# Antibody variants against a bacterial HMA domain-containing protein

The target was a bacterial HMA domain-containing protein: MGISQEYAVRGMTCDHCVIAVTEEISALSGVISVDVDLVVNGNSRVSVASEHPLDANLVRVAVDEAGYEISD

The starting antibody Fv, with each chain numbered sequentially: VH: EVQLVESGGGLVKPGGSLRLSCAASGFTFSDHRMHWVRQTPEKRLEWVATITRKGIDKYFPDSVKGRFTISRDNAKNSLYLQMNSLRAEDTAVYYCARSPEGKSSRGRNAMVVWGQGTTVTVSS VL: DIVMTQTPLSLSVTPGQPASISCKSSQRLTIKFGYQSLNWYLQKPGQSPQLLIYYASNRFSGVPDRFSGSGSGTDFTLKISRVEAEDVGVYYCMQVRKYPYTFGGGTKVEIK

Computed backbone of the complex, before any changes:
């Protein structure tokens, strides 16, 4: 029941960064949970559980609203 | 000096419309999430809307969803609330409020600056 | 929706004495790293609300250290160690864990 998608997010340095990304992604329709493995000075892994596949552009906008970037 | 000034309140009949404005000064408006919060005559506070820094995402409680629209013009440092199909229960003082800077800020959805409020009365 | 319940509805306090306000949520407000998505506001007579406490326990800039917040999960407390005349007003808790954001019903603090 549900889908898991992963994203690489750069620029995160602290707990408050993790909280910000988590909050913005969690506000997207269909998101069940967000797990972040923080990697300072690298790409943090963001795993998103959702009811349906998420539009990659909406996730990118959410990460940008939090102040960070998805790595391609 | 950081300042938010609401305007556009007034008396309106049920079913009518009003557009509220919030003029921001003294800070970089586009760096902040913005909110509308209302206070009823009974002094209850109710969250009404939130808009993201770039205005792409907008959030509402079910009580106003579909009737109210939030927007912002970052070039004019202005926030708006379009209220349609107004009901008596929408009578309140409407505040605009600003969150901290988006990036690296603590207490992100805290409302750290509030305007003075503008009064909306919906009555026959 | 997360329901926020504040008690008491009003407090009448002798100046210099402590005050304690409870805020309970219908769902847990704990997020990652143990932070609590709960803020406290004060509305002084004739003024707009002002932020006192964010993340349940962090004083906002310029807030006197006689104000302290505590709690986790669903149970939160705001304490004023020594109430002063300027502390009169209505105190509101607000959850910001998930939409719709919701406020408690308010606690009026008066001086007797």
């Amino acid at each position: 029941m549900g889908i898991s998608q992963e994203y690489a997010v750069r620029g995160m340095t602290c707990d408050h960064c993790v909280i910000a990304v988590t909050e913005e992604i969690s506000a997207l329709s269909g998101v069940i949970s967000v797990d972040v493995d923080l990697v300072v000075n690298g790409n943090s892994r963001v795993s998103v559980a959702s009811e349906h596949p998420l539009d990659a552009n909406l996730v990118r906008v959410a990460v940008d609203e939090a102040g960070y970037e998805i790595s391609d | 000096e950081v300042q938010l000034v609401e305007s556009g309140g007034g008396l309106v009949k049920p079913g009518g419309s009003l557009r509220l404005s919030c003029a921001a000064s003294g800070f970089t408006f586009s760096d902040h999430r913005m909110h509308w919060v209302r206070q009823t005559p009974e002094k209850r506070l109710e969250w009404v809307a939130t808009i993201t820094r770039k205005g792409i995402d907008k959030y509402f409680p079910d009580s106003v969803k579909g009737r109210f629209t939030i927007s912002r013009d970052n070039a004019k440092n202005s926030l708006y609330l379009q209220m349609n199909s107004l009901r008596a229960e929408d009578t309140a003082v409407y505040y605009c409020a600003r969150s901290p800077e988006g990036k690296s800020s603590r207490g992100r959805n805290a409302m750290v600056v509030w305007g003075q409020g503008t009064t909306v009365t919906v009555s026959s | 929706d997360i329901v926020m319940t504040q008690t008491p509805l009003s407090l009448s306090v002798t100046p210099g004495q402590p005050a304690s306000i409870s805020c309970k949520s219908s769902q847990r407000l704990t997020i990652k790293f143990g932070y609590q998505s709960l803020n406290w506001y004060l509305q002084k007579p004739g003024q707009s609300p002002q932020l006192l406490i964010y993340y349940a326990s962090n004083r906002f800039s310029g807030v006197p250290d006689r104000f302290s917040g505590s709690g986790s999960g669903t149970d939160f407390t705001l304490k004023i160690s020594r109430v002063e005349a300027e502390d009169v007003g209505v105190y509101y808790c607000m959850q910001v864990r998930k939409y719709p954001y919701t406020f408690g019903g308010g606690t009026k603090v008066e001086i007797k």

All structures and binding effects here were computed rather than measured, and could be mistaken.

Design 1. With heavy-chain Lys54 to Tyr and Arg108 to Asn, predicted binding was severely impaired. Lys54 had formed a salt bridge with target Asp64, and Arg108 with target Glu23 and Glu24. The variant could not be placed reliably on the target, perhaps because neutral side chains left these acids without their partners.

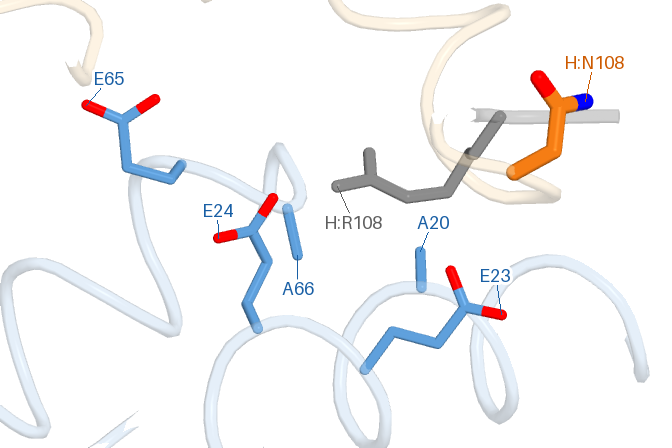
Heavy-chain Arg108 (gray) to Asn (orange), with target residues including Glu23 and Glu24 in blue. In every panel, a dashed line is a polar contact in that particular model; only those that persist from model to model count as bonds in the text.

Design 2. A variant combining heavy-chain Thr52 to Asn and Arg108 to Tyr with light-chain Phe33 to Tyr was set against the parent sequence, and its predicted binding was far inferior. No dependable complex emerged. Losing the Arg108 charge was again a plausible cause, though Thr52 and Phe33 had also touched the target.

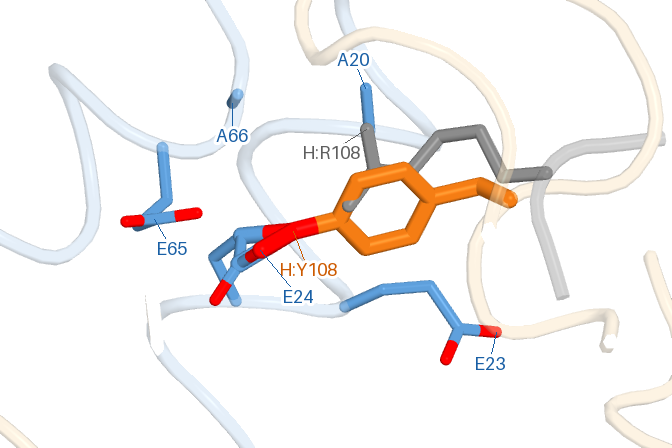
Heavy-chain Arg108 to Tyr near target Ala20, Glu23 and Glu24.

Design 3. Next came light-chain Phe33 to Ile, predicted to reduce binding sharply. The ring had rested against target Asp15, Val18 and Ile19, and without it the antibody's placement became uncertain. Isoleucine is also hydrophobic, so this patch probably needed the ring's reach or flat shape.

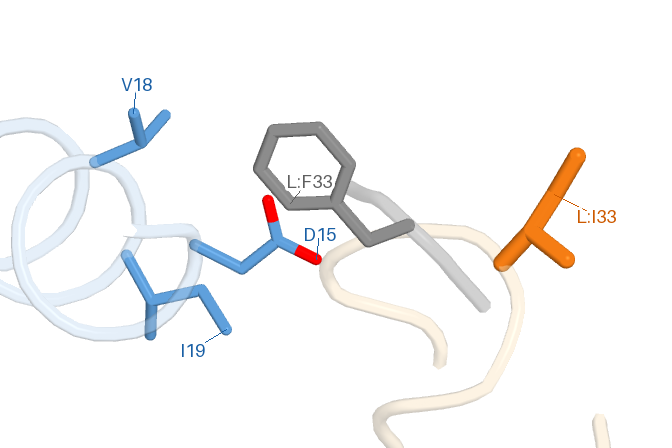
Light-chain Phe33 to Ile, overlaid on the parent structure beside target Asp15, Val18 and Ile19.

Design 4. Under heavy-chain Arg106 to Thr, Arg108 to Ile and Asn109 to Arg, modelled binding was greatly impaired. Arg106 had lain against target His16, while Asn109 had only grazed target Glu23. No convincing complex formed, suggesting that a neighboring arginine could not stand in for Arg108 in this combination.

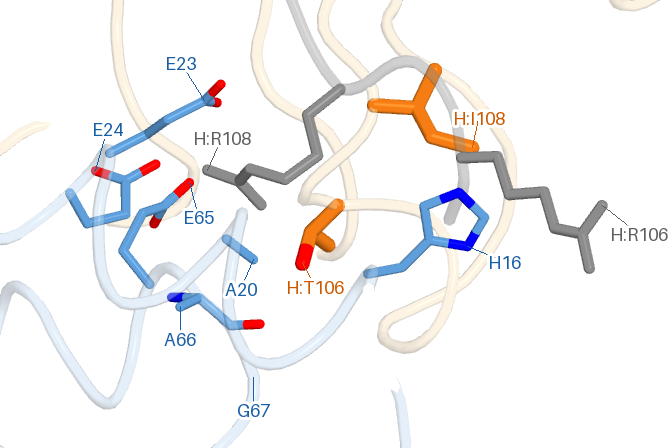
Heavy-chain Arg108 to Ile and Arg106 to Thr near target His16, Glu23 and Glu24.

Design 5. Compared with the parent sequence, heavy-chain Arg106 to Lys plus light-chain Lys32 to Leu gave superior predicted binding. Lys106 lost the arginine's contact with target His16, while light-chain position 32 shifted from target Val18 to Thr22. Leucine may have suited that threonine's methyl group, but neither mutation was tested alone. Both were carried forward.

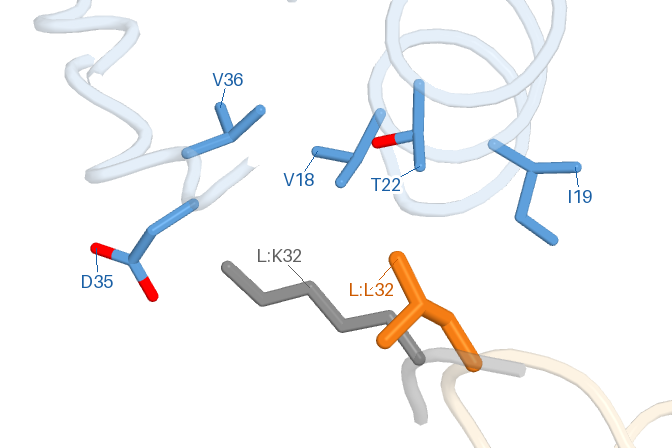
Light-chain Lys32 to Leu near target Val18, Ile19 and Thr22.

Design 6. For heavy-chain Thr52 to Asn, Lys103 to Thr and Arg108 to His, the prediction was much weaker binding. Thr52 had touched target Glu65, and Lys103 target Gly67 and Tyr68, but the new contacts could not be established. Histidine, shorter and mostly neutral, probably could not sustain the Arg108 salt bridges.

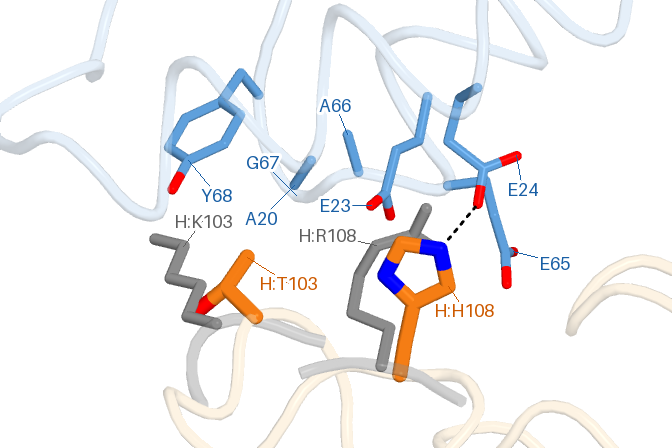
Heavy-chain Arg108 to His and Lys103 to Thr near target Glu23, Glu24, Gly67 and Tyr68.

Design 7. Predicted binding under heavy-chain Arg33 to Ser and Arg108 to Asn was heavily impaired. Arg33 had paired with target Glu24 and Glu65, so both salt-bridge partners of Glu24 disappeared together. That loss may explain why no reliable bound arrangement was found.

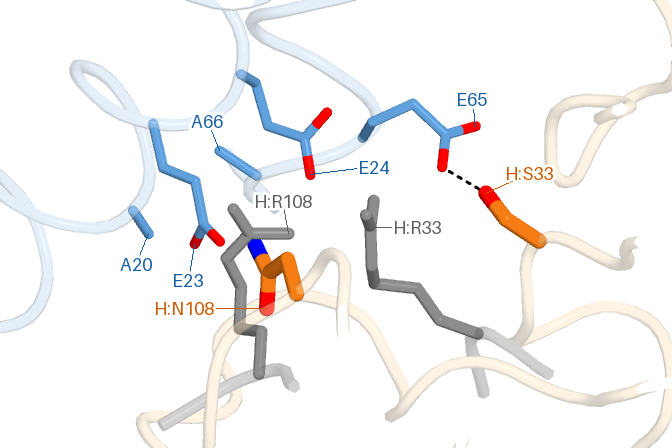
Heavy-chain Arg108 to Asn and Arg33 to Ser near target Glu23, Glu24 and Glu65.

Design 8. The variant with heavy-chain Lys103 to Arg, Ser104 to Gly and Lys106 to Arg surpassed the parent sequence in predicted binding. Arg103 hydrogen-bonded to the backbone of target Gly67, the Gly104 backbone to target Tyr68, and the restored Arg106 to target His16. Heavy-chain Asn109 also gained a hydrogen bond to target Glu23, while heavy-chain Ser105 left His16. The added bonds plausibly drove the gain, and all three mutations were kept.

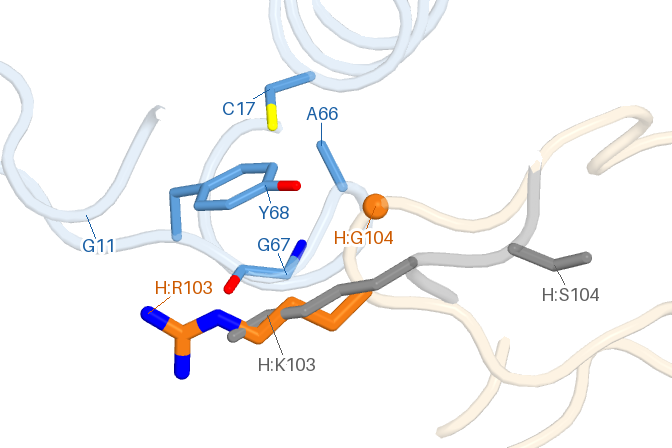
Heavy-chain Lys103 to Arg and Ser104 to Gly near target Gly67 and Tyr68.

Design 9. Heavy-chain Thr52 to Asp, Glu101 to Phe and Arg106 to Asp were together predicted to reduce binding greatly. Asp106 retained the contacts with target His16, and position 101 had no stable contact before or after. The likeliest culprit was Asp52, which replaced a neutral neighbor of target Glu65 with a repelling negative charge.

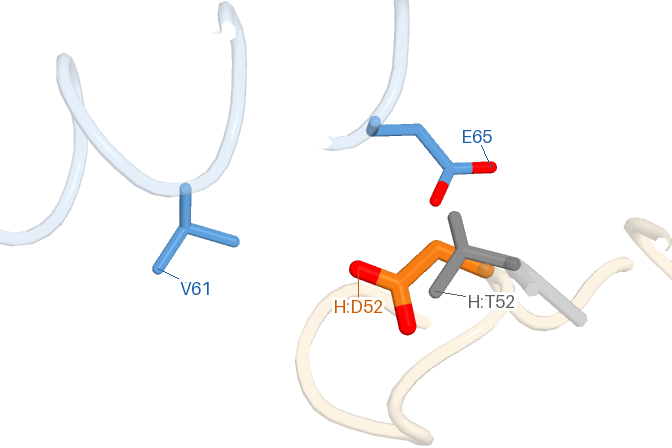
Heavy-chain Thr52 to Asp near target Val61 and Glu65.

Design 10. With heavy-chain Thr52 to Lys and light-chain Tyr35 to Gln, computed binding was strongly impaired. Lys52 and heavy-chain Arg53 gained salt bridges to target Glu24 and Asp64, respectively. However, Gln35 lost the tyrosine's contact with target His16, heavy-chain Ile56 left target Val61, and Arg53 lost its hydrogen bond to the target Glu65 backbone. Extra charge pairing apparently could not offset the poorer fit.

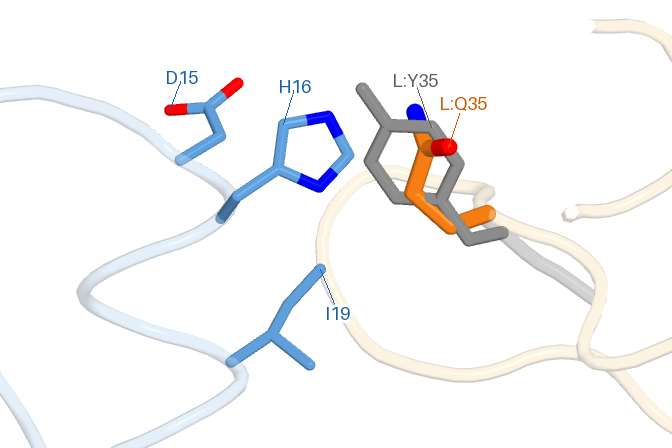
Light-chain Tyr35 to Gln near target Asp15, His16 and Ile19.

Design 11. Set against the parent sequence, heavy-chain Gly104 to Asn was about equal in predicted binding. Asparagine kept the backbone hydrogen bond to target Tyr68 and added side-chain bonds to target Thr13 and Tyr68. The contacts did not explain why these brought no gain, and Gly104 stayed.

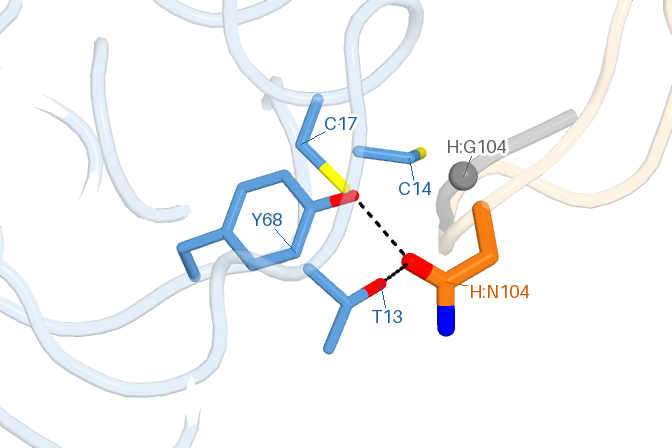
Heavy-chain Gly104 to Asn near target Thr13 and Tyr68.

Design 12. For heavy-chain Arg103 to Phe, the predicted call was a steep drop in binding. Phenylalanine touched target Gly67 but could not hydrogen-bond to its backbone, and the contact with target Tyr68 vanished. Those losses seemingly outweighed a new salt bridge between heavy-chain Arg53 and target Asp64.

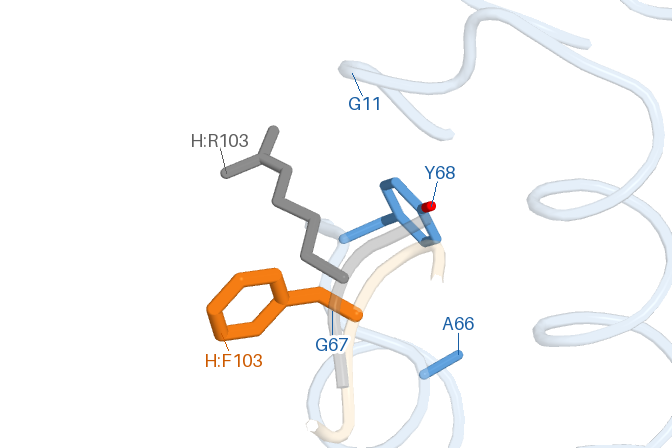
Heavy-chain Arg103 to Phe near target Gly67 and Tyr68.

Design 13. Under heavy-chain Thr52 to Lys with light-chain Leu32 to Trp and Phe33 to Met, expected binding was badly impaired. Lys52 again paired with target Glu24. Trp32 moved from target Thr22 to Asp15 and Val18, while Met33 made no lasting contact. Despite added light-chain packing elsewhere, losing the Phe33 ring and the hydrogen bonds from heavy-chain Arg53 to target Asp64 and Glu65 probably cost more.

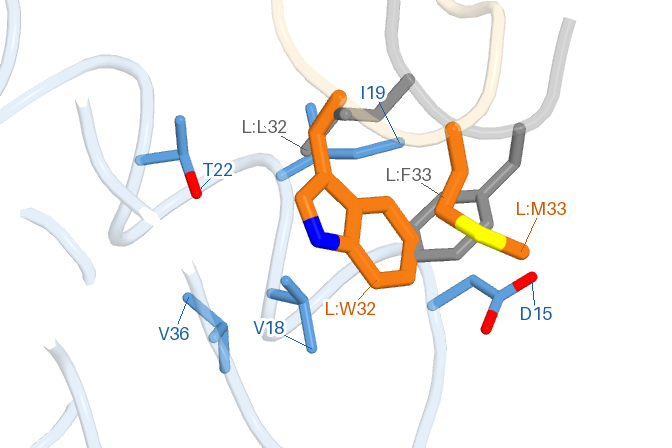
Light-chain Leu32 to Trp and Phe33 to Met near target Asp15, Val18, Ile19 and Thr22.

Design 14. Heavy-chain Gly104 to Lys with light-chain Leu32 to Gly and Tyr55 to Trp fell far below the parent sequence in predicted binding. Gly104 had bonded to target Tyr68, Leu32 had covered target Thr22, and Tyr55 had only brushed target His16 and Ile19. Without a trustworthy complex, the cause remained unclear.

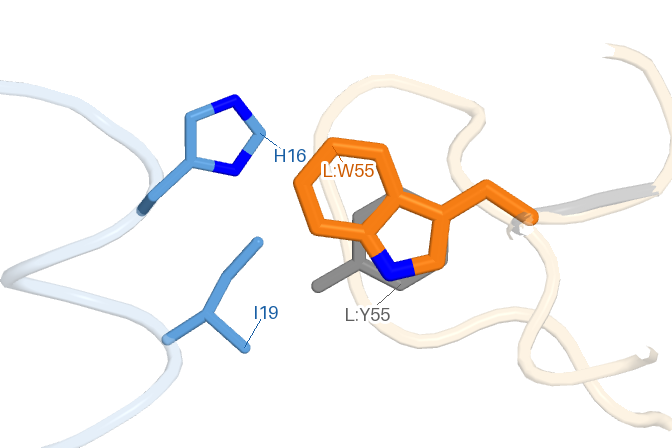
Light-chain Tyr55 to Trp, overlaid on the parent structure beside target His16 and Ile19.

Design 15. Heavy-chain Arg108 to Leu, on its own, was predicted to reduce binding drastically. Arginine had lain along target Ala20 and Glu24 while pairing with Glu23 and Glu24. Leucine offered no charge, and the antibody found no clear placement. This isolated a loss shared by several earlier designs and supported the inference that those salt bridges anchored the interface.

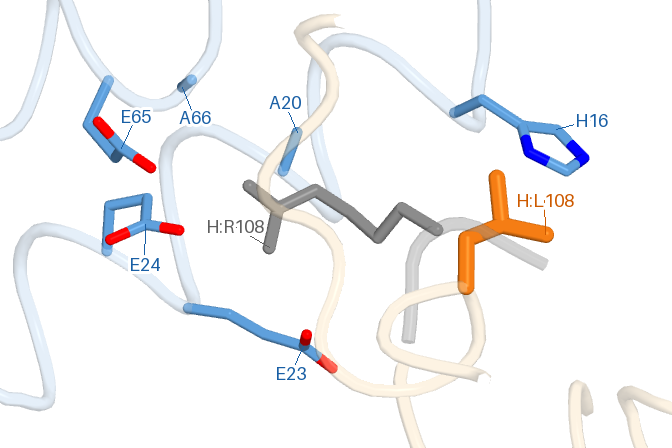
Heavy-chain Arg108 to Leu near target Ala20, Glu23 and Glu24.

Design 16. With heavy-chain Asp57 to Leu, predicted binding improved. Aspartate had scarcely reached target Val61, whereas leucine nestled against target Leu28, Val61 and Ala62, a nonpolar patch that presumably preferred it to a charge. Light-chain Tyr35 also gained a hydrogen bond to target His16, and light-chain Tyr99 met target Ala27. Leu57 joined the parent sequence.

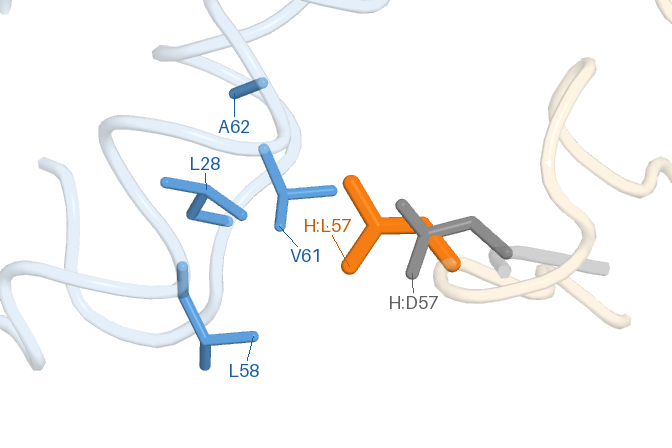
Heavy-chain Asp57 to Leu near target Leu28, Val61 and Ala62.

Design 17. The variant with heavy-chain Arg33 to His and Leu57 to Ile was far inferior to the parent sequence in modelled binding. Its position on the target was unresolved. Losing the Arg33 salt bridges to target Glu24 and Glu65 seemed the likelier cause, although isoleucine's different branching might also have disturbed the nonpolar patch.

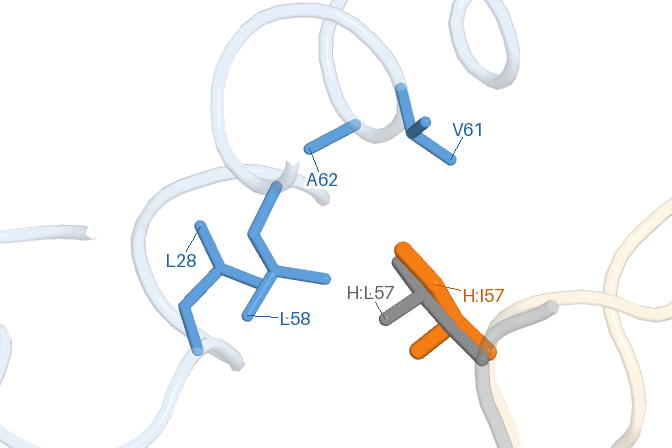
Heavy-chain Leu57 to Ile near target Leu28, Val61 and Ala62.

Design 16 was the best overall, with a confidently modelled interface and far better predicted binding than the start. It carried heavy-chain Asp57 to Leu, Lys103 to Arg and Ser104 to Gly, plus light-chain Lys32 to Leu: VH: EVQLVESGGGLVKPGGSLRLSCAASGFTFSDHRMHWVRQTPEKRLEWVATITRKGILKYFPDSVKGRFTISRDNAKNSLYLQMNSLRAEDTAVYYCARSPEGRGSRGRNAMVVWGQGTTVTVSS VL: DIVMTQTPLSLSVTPGQPASISCKSSQRLTILFGYQSLNWYLQKPGQSPQLLIYYASNRFSGVPDRFSGSGSGTDFTLKISRVEAEDVGVYYCMQVRKYPYTFGGGTKVEIK

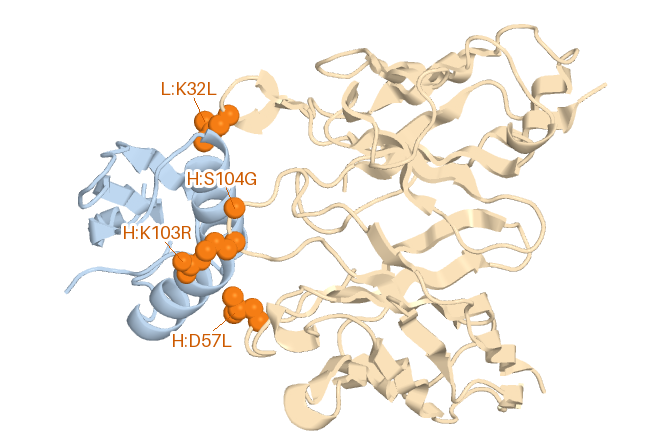
The final complex, with the target pale blue, the antibody pale orange and side chains differing from the start as orange spheres.

The predictions favored positive charges facing the target's acidic helices: heavy-chain Arg108 at target Glu23 and Glu24, and heavy-chain Arg33, Arg53 and Lys54 around target Glu24, Asp64 and Glu65. The evidence was strongest for Arg108, the only one of these changed alone. They also favored a long hydrogen-bond donor, heavy-chain Arg103, at the target Gly67 backbone.

Around those charges, the preferred side chains were hydrophobic and well fitted: light-chain Phe33 on target Val18 and Ile19, and heavy-chain Leu57 on target Leu28, Val61 and Ala62. Light-chain Leu32 and Tyr35 had support only from combined mutations.

The changes to avoid, by these predictions, were removing the salt-bridging arginines, swapping light-chain Phe33 for a nonaromatic residue, putting phenylalanine at heavy-chain position 103 and, more tentatively, replacing the small, neutral heavy-chain Thr52.